Fitting a minibinder to a Streptomyces anti-sigma factor antagonist

Covering a greasy patch of protein is awkward when charged and polar groups lie all around it, because any that lose their water need a new partner. This site on an anti-sigma factor antagonist from Streptomyces posed that problem, mixing leucines, isoleucines and phenylalanines with acids and arginines.

The target sequence: MSDVSGASVRDAGARLARSYAVHGSTVVELSGDVDLATAEEIRSALDEATAPSGAQLVVIDLRHTTFFDCTGLALLVRAEERMASRAGRLRLVCAHAITLRLMEIADLTGLLRPVPTLEQALERAA

The starting binder, 63 residues long: MSDSEKREMMYELAKRWYRDYPEEIAEIQEMLERGEITKDEYQELQLELLEPLLKKYRKEWAQ

Here is the predicted structure of the unmutated complex.
């Protein structure tokens, strides 16, 4: 009954992605580096969370990430596209100035609409 | 740009990032591993590489 576990053999003991439910929504918490080396494990977790049978709201929580690049942005955009295709919502928690600047430079702030806290991401939309 | 165009641009950028700057990316990764720069400095250097690439790519996309 091995769950895939999701543990990365590259970083002993570190978990790159952890999913949990909050009031019927799904939160995917990313930790550590989000880059080419970690992309496949993270993509797999995000694809599972954004699957057609999944929650109407998926929140990606970046507060515990330590590095984020263009590969990471593509993963977020893919998750957003998957939620949009099924009329769900993706929300993003990020307060890292450098990561927010990366989104602005890439002209993705309007698409990804990051908020600084998990509470804000989980609030009902007006 | 439409949301679909923004998505496609980002997918292309992610593909080009490691193709177009492989030596520069490897160099700053090695500097980080050796402790010559902090992780914040590493991210700043990546932004410096990314910004001109994005400006060039946007011009090509818009014709």
């Amino acid at each position: 009954m091995s769950d895939v576990s999701g543990a990365s053999v590259r970083d002993a003991g570190a978990r790159l992605a952890r999913s949990y439910a909050v009031h019927g929504s799904t939160v995917v918490e990313l930790s550590g580096d989000v880059d080419l080396a970690t992309a496949e494990e993270i993509r797999s977790a995000l694809d599972e969370a954004t699957a057609p049978s999944g929650a109407q709201l998926v929140v990606i929580d970046l507060r515990h990430t330590t590095f984020f690049d263009c590969t990471g942005l593509a993963l977020l955009v893919r998750a957003e596209e998957r939620m949009a295709s099924r009329a769900g919502r993706l929300r993003l928690v990020c307060a890292h100035a450098i990561t927010l600047r990366l989104m602005e430079i890439a002209d993705l702030t309007g698409l990804l609409r990051p908020v600084p806290t998990l509470e804000q991401a989980l609030e009902r939309a007006a | 740009m439409s949301d679909s165009e923004k998505r496609e641009m980002m997918y292309e950028l992610a593909k080009r990032w490691y193709r177009d700057y492989p030596e520069e990316i490897a160099e700053i990764q090695e500097m980080l591993e050796r402790g010559e720069i902090t992780k914040d400095e590493y991210q700043e250097l990546q932004l410096e590489l990314l910004e001109p690439l994005l400006k060039k790519y946007r011009k090509e996309w818009a014709q």

The binder met the target with its first and third helices. All structures and binding effects here came from computer modelling, not from measurement. Each round made one replacement in the incumbent, the best design up to that point.

Round one changed binder Trp17 to Phe, for a predicted gain. Either ring, projecting from the first helix, lay against target Cys70, so the smaller one may simply have fitted better. Elsewhere, binder Asp40 gained a hydrogen bond to target His96, while binder Glu51 lost its salt bridge to target Arg101. The Phe17 design became the incumbent.

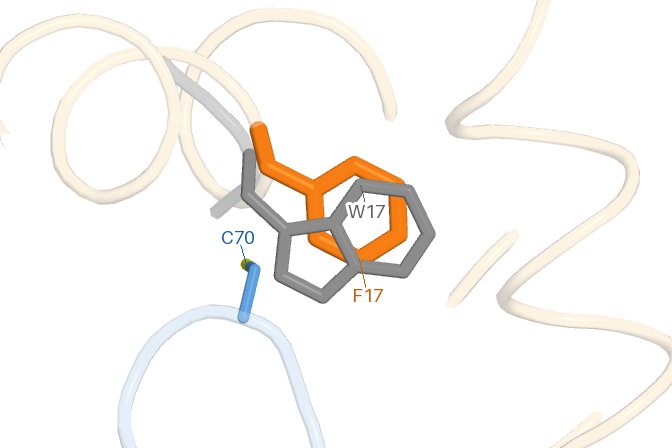
Binder Trp17 to Phe beside target Cys70, with the old side chain gray, the new one orange and the target blue. Here and below, any dashes link polar atoms that lie close in one sampled model; the text counts only contacts that most of the models share.

Next, binder Arg58 to Trp was predicted to weaken binding. From the third helix, arginine had donated a hydrogen bond to the backbone of target Ile105. Tryptophan found no lasting contact to compensate, and Arg58 stayed.

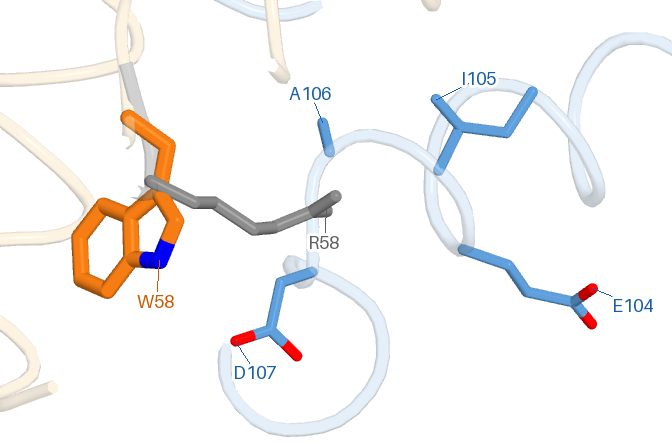
Binder Arg58 to Trp, with target Glu104, Ile105, Ala106 and Asp107.

With binder Arg7 to Tyr, in the first helix, predicted affinity fell sharply. Arginine had rested along target Val77 and Glu81 and formed a salt bridge with Glu80. The neutral tyrosine sat against target Ala74 and Arg78 instead, and binder Lys6 lost its salt bridge to target Asp107. Other neighbors changed partners too, suggesting that Arg7 helped hold the helix in register. It was retained.

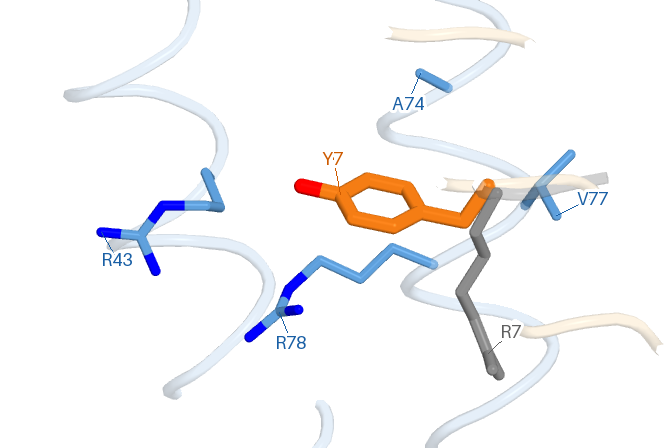
Binder Arg7 to Tyr near target Ala74, Val77 and Arg78, with the old binder laid onto the new pose.

Round four, binder Arg58 to Asn, brought a large predicted loss and was discarded. Asparagine only grazed target Ile105. Its amide can donate hydrogen bonds, but the side chain was probably too short to reach the backbone as arginine had.

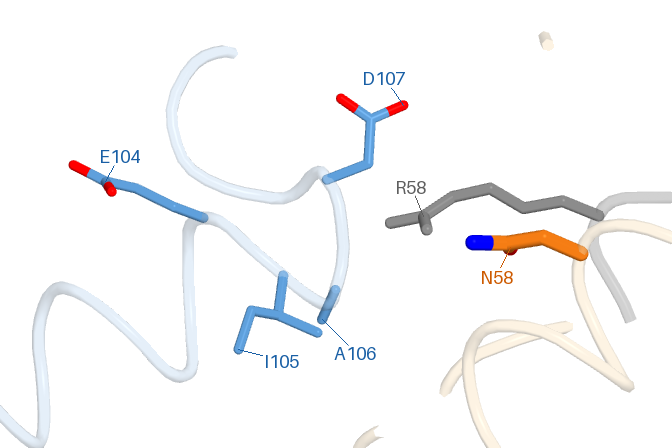
Binder Arg58 to Asn, alongside target residues Glu104 through Asp107.

Changing binder Phe17 to Leu was predicted to diminish binding greatly. Leucine did not maintain the ring's contact with target Cys70, and binder Met10 and Tyr11 came away from target Val77. A flat ring may have supported the first helix in a way that a smaller, branched group could not. Phe17 remained.

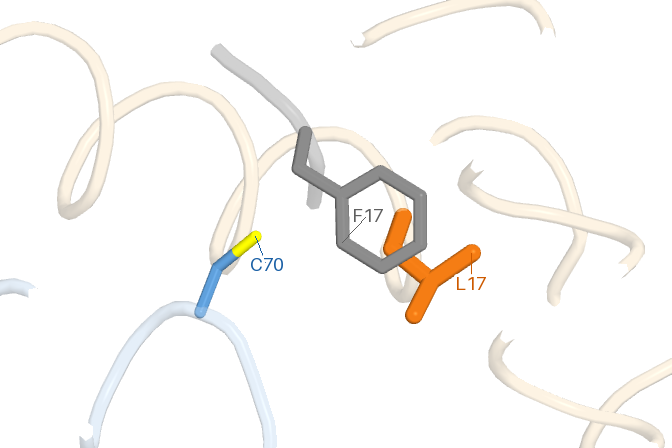
Binder Phe17 to Leu, shown with target Cys70.

Round six took binder Phe17 to Tyr, and predicted affinity fell. The ring still met target Cys70, and binder Tyr18 gained a hydrogen bond to target Thr71. However, the hydrogen bonds from binder Asp40 to target His96 and from binder Gln43 to target Thr99 disappeared. Accommodating the hydroxyl may have disturbed the wider fit, and the incumbent stood.

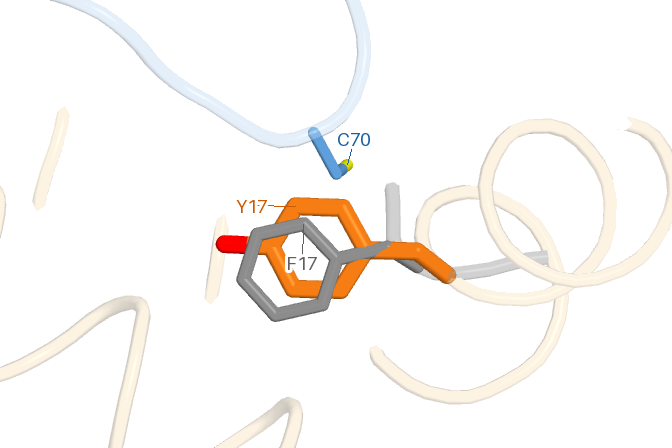
Binder Phe17 to Tyr, next to target Cys70.

Binder Tyr11 to Asp produced a large predicted loss. This first-helix tyrosine had covered target Val77 and Arg78 while hydrogen bonding to Glu81, whereas aspartate merely brushed target Ala74. Lost packing and a negative charge brought near target Glu81 were both plausible causes. Tyr11 was kept.

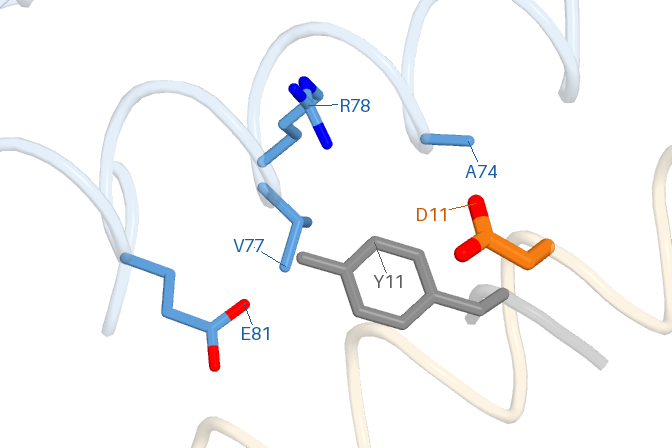
Binder Tyr11 to Asp, with target Ala74, Val77, Arg78 and Glu81.

In round eight, binder Arg58 to Phe was predicted to weaken binding severely. The ring did settle against target Ala106 and Asp107, but it had no donor for the backbone of target Ile105. Surface contact was apparently a poor substitute for that hydrogen bond, and the replacement was dropped.

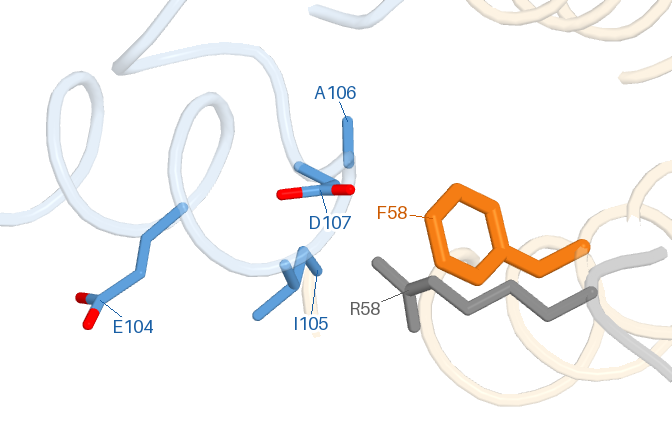
Binder Arg58 to Phe, beside the target stretch from Glu104 to Asp107.

Binder Tyr42 to Lys, in the third helix, was predicted to boost binding. Lysine leaned on target Phe67 just as tyrosine had, so the contacts did not explain the difference. Its positive charge might have suited the acidic residues in this region of the target, although no new salt bridge appeared. Lys42 joined Phe17 in the incumbent.

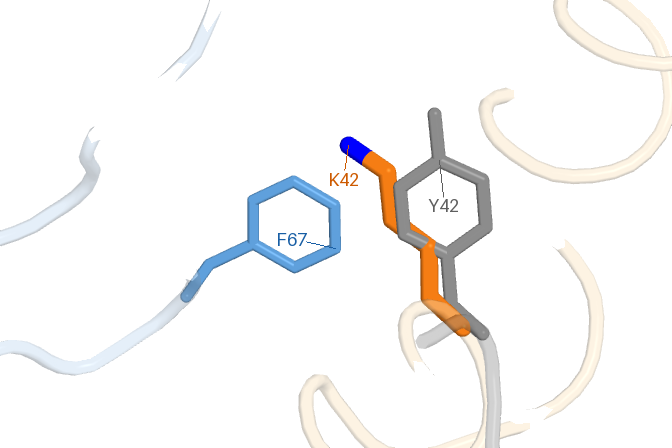
Binder Tyr42 to Lys, next to target Phe67.

Shortening binder Gln43 to Asn gave a predicted loss. Asparagine at this third-helix position preserved the contacts with target Phe67 and Ile98 and the hydrogen bond to the Phe68 backbone. It gave up the packing against target Phe68 and the hydrogen bond to Thr99, which presumably needed glutamine's extra methylene. Gln43 stayed.

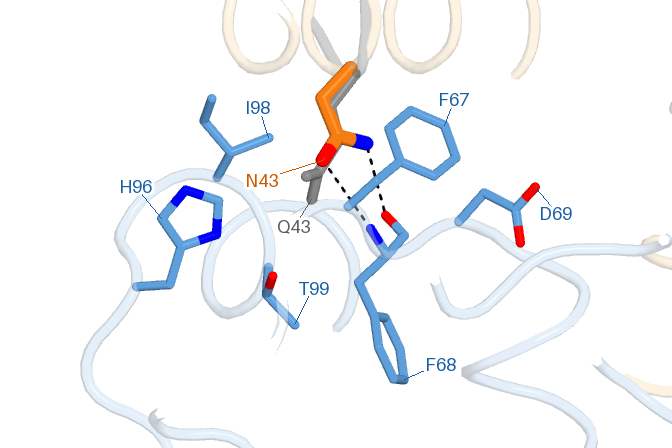
Binder Gln43 to Asn, among target Phe67, Phe68, Ile98 and Thr99.

Round eleven changed binder Leu50 to Phe, and predicted affinity rose. From the third helix, leucine had scarcely reached target Cys70 and Leu102. The larger ring nestled against both, probably occupying hydrophobic space that had been underfilled. Binder Gln46 also gained a hydrogen bond to target Asp69, though binder Met10 left target Ala74. Phe50 was carried forward.

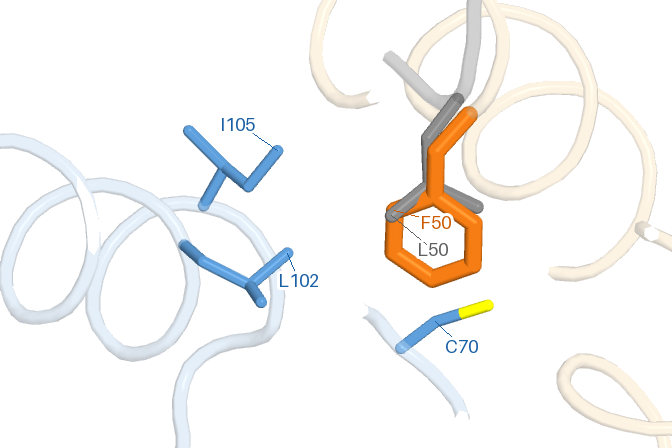
Binder Leu50 to Phe, with target Cys70, Leu102 and Ile105.

Binder Lys39 to Arg left predicted binding essentially unchanged. Either residue formed a salt bridge from the third helix to target Asp33, although arginine lacked lysine's contact with target Thr66. The charge seemed to matter more than the group carrying it, and the incumbent kept Lys39.

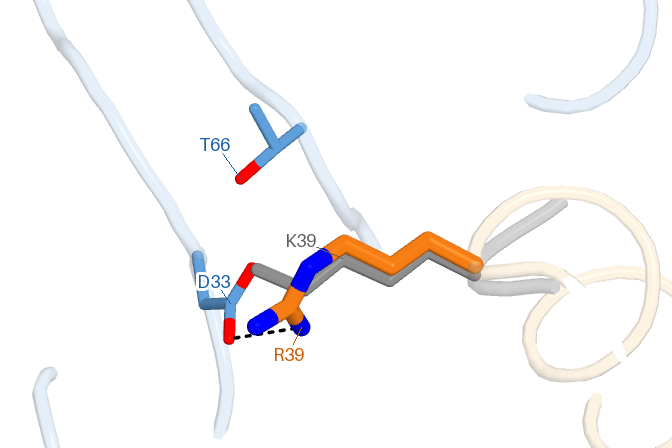
Binder Lys39 to Arg, near target Asp33 and Thr66.

In round thirteen, binder Arg58 to Met was predicted to diminish binding. In this incumbent, arginine hydrogen bonded to the backbones of target Ile105 and Ala106. Methionine only skimmed target Ile105 and Asp107, and the bond between binder Gln46 and target Asp69 also went. Length and flexibility seemed insufficient without a donor, and Arg58 held its place.

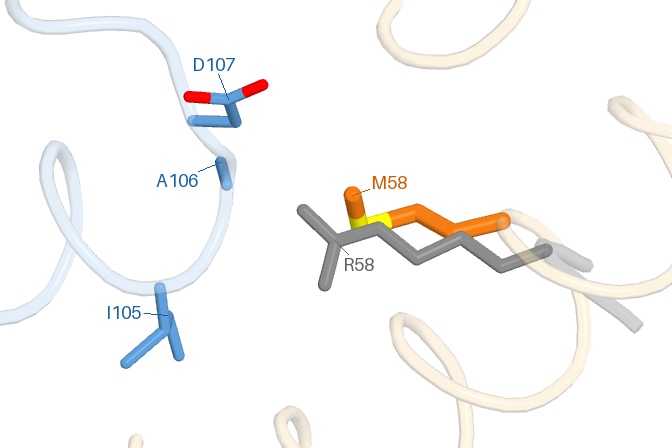
Binder Arg58 to Met, with target Ile105, Ala106 and Asp107.

Switching binder Gln43 to Val lowered predicted affinity. Valine still touched target Phe67 and Ile98, but its hydrocarbon side chain could not hydrogen bond to target Thr99 or the Phe68 backbone. Binder Gln46 lost its bond to target Asp69 as well. Despite its greasy surroundings, this spot appeared to favor a polar tip, and glutamine was retained.

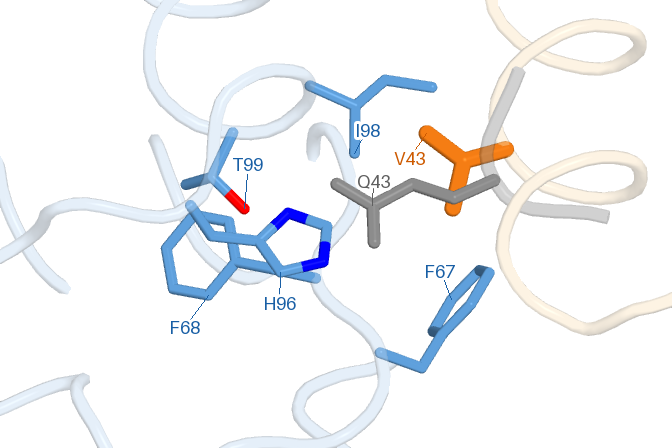
Binder Gln43 to Val, among target Phe67, Phe68, His96, Ile98 and Thr99.

With binder Met10 to Ile, predicted affinity held about level. Isoleucine kept this first-helix position in contact with target Leu73, Val77 and Leu108, while trading Cys70 for Ala74. Binder Ala14 picked up the contact with target Cys70, which may have evened the exchange. Met10 remained in the incumbent.

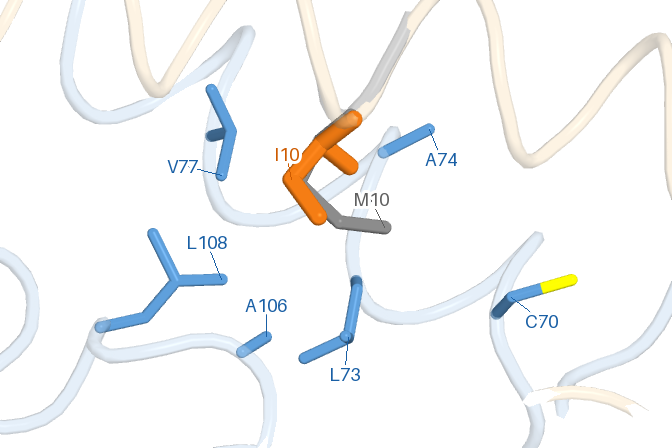
Binder Met10 to Ile, with target Cys70, Leu73, Ala74, Val77 and Leu108.

Lengthening binder Asp40 to Glu made no appreciable difference to predicted binding. The third-helix residue stayed against target Ile98 but lost its hydrogen bond to His96, suggesting that this bond contributed little by itself. The replacement was not adopted.

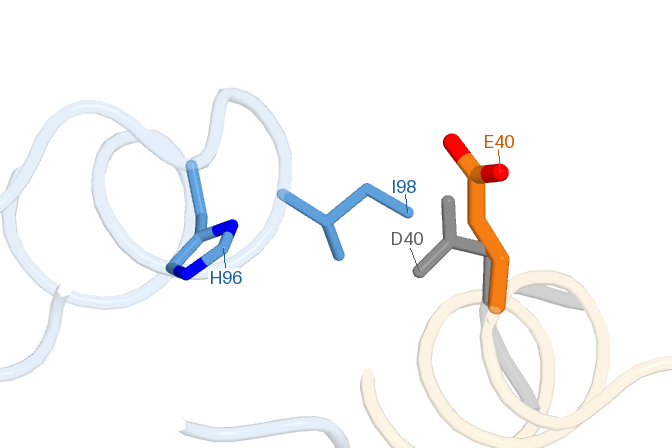
Binder Asp40 to Glu, beside target His96 and Ile98.

The best design overall combined Trp17 to Phe, Tyr42 to Lys and Leu50 to Phe. Together they gave a large predicted gain over the start, with a confidently modelled interface.

Its sequence: MSDSEKREMMYELAKRFYRDYPEEIAEIQEMLERGEITKDEKQELQLELFEPLLKKYRKEWAQ

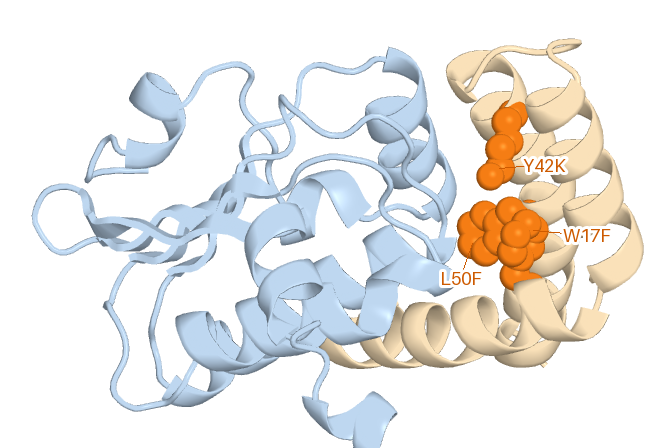
The final complex, with the target pale blue, the binder pale orange and the side chains that differ from the start as orange spheres.

The predictions favored a binder that covered the target's hydrophobic center with well-sized rings: Phe17 against target Cys70, and Phe50 against target Cys70 and Leu102. At binder position 17, tryptophan, tyrosine and especially leucine all fared worse than phenylalanine. Binder position 10 accepted either methionine or isoleucine, and position 42 preferred lysine to tyrosine.

Around that center, the predictions favored side chains long enough to deliver a polar group to its partner. On the binder, these were Arg7 for target Glu80, Tyr11 for target Glu81, Gln43 for target Thr99 and the Phe68 backbone, and Arg58 for the target backbone at Ile105 and Ala106. Either lysine or arginine at binder position 39 served target Asp33. The changes to avoid were shortening binder residues 11, 43 or 58, or trading the polar tips of residues 7, 43 or 58 for rings or greasy groups.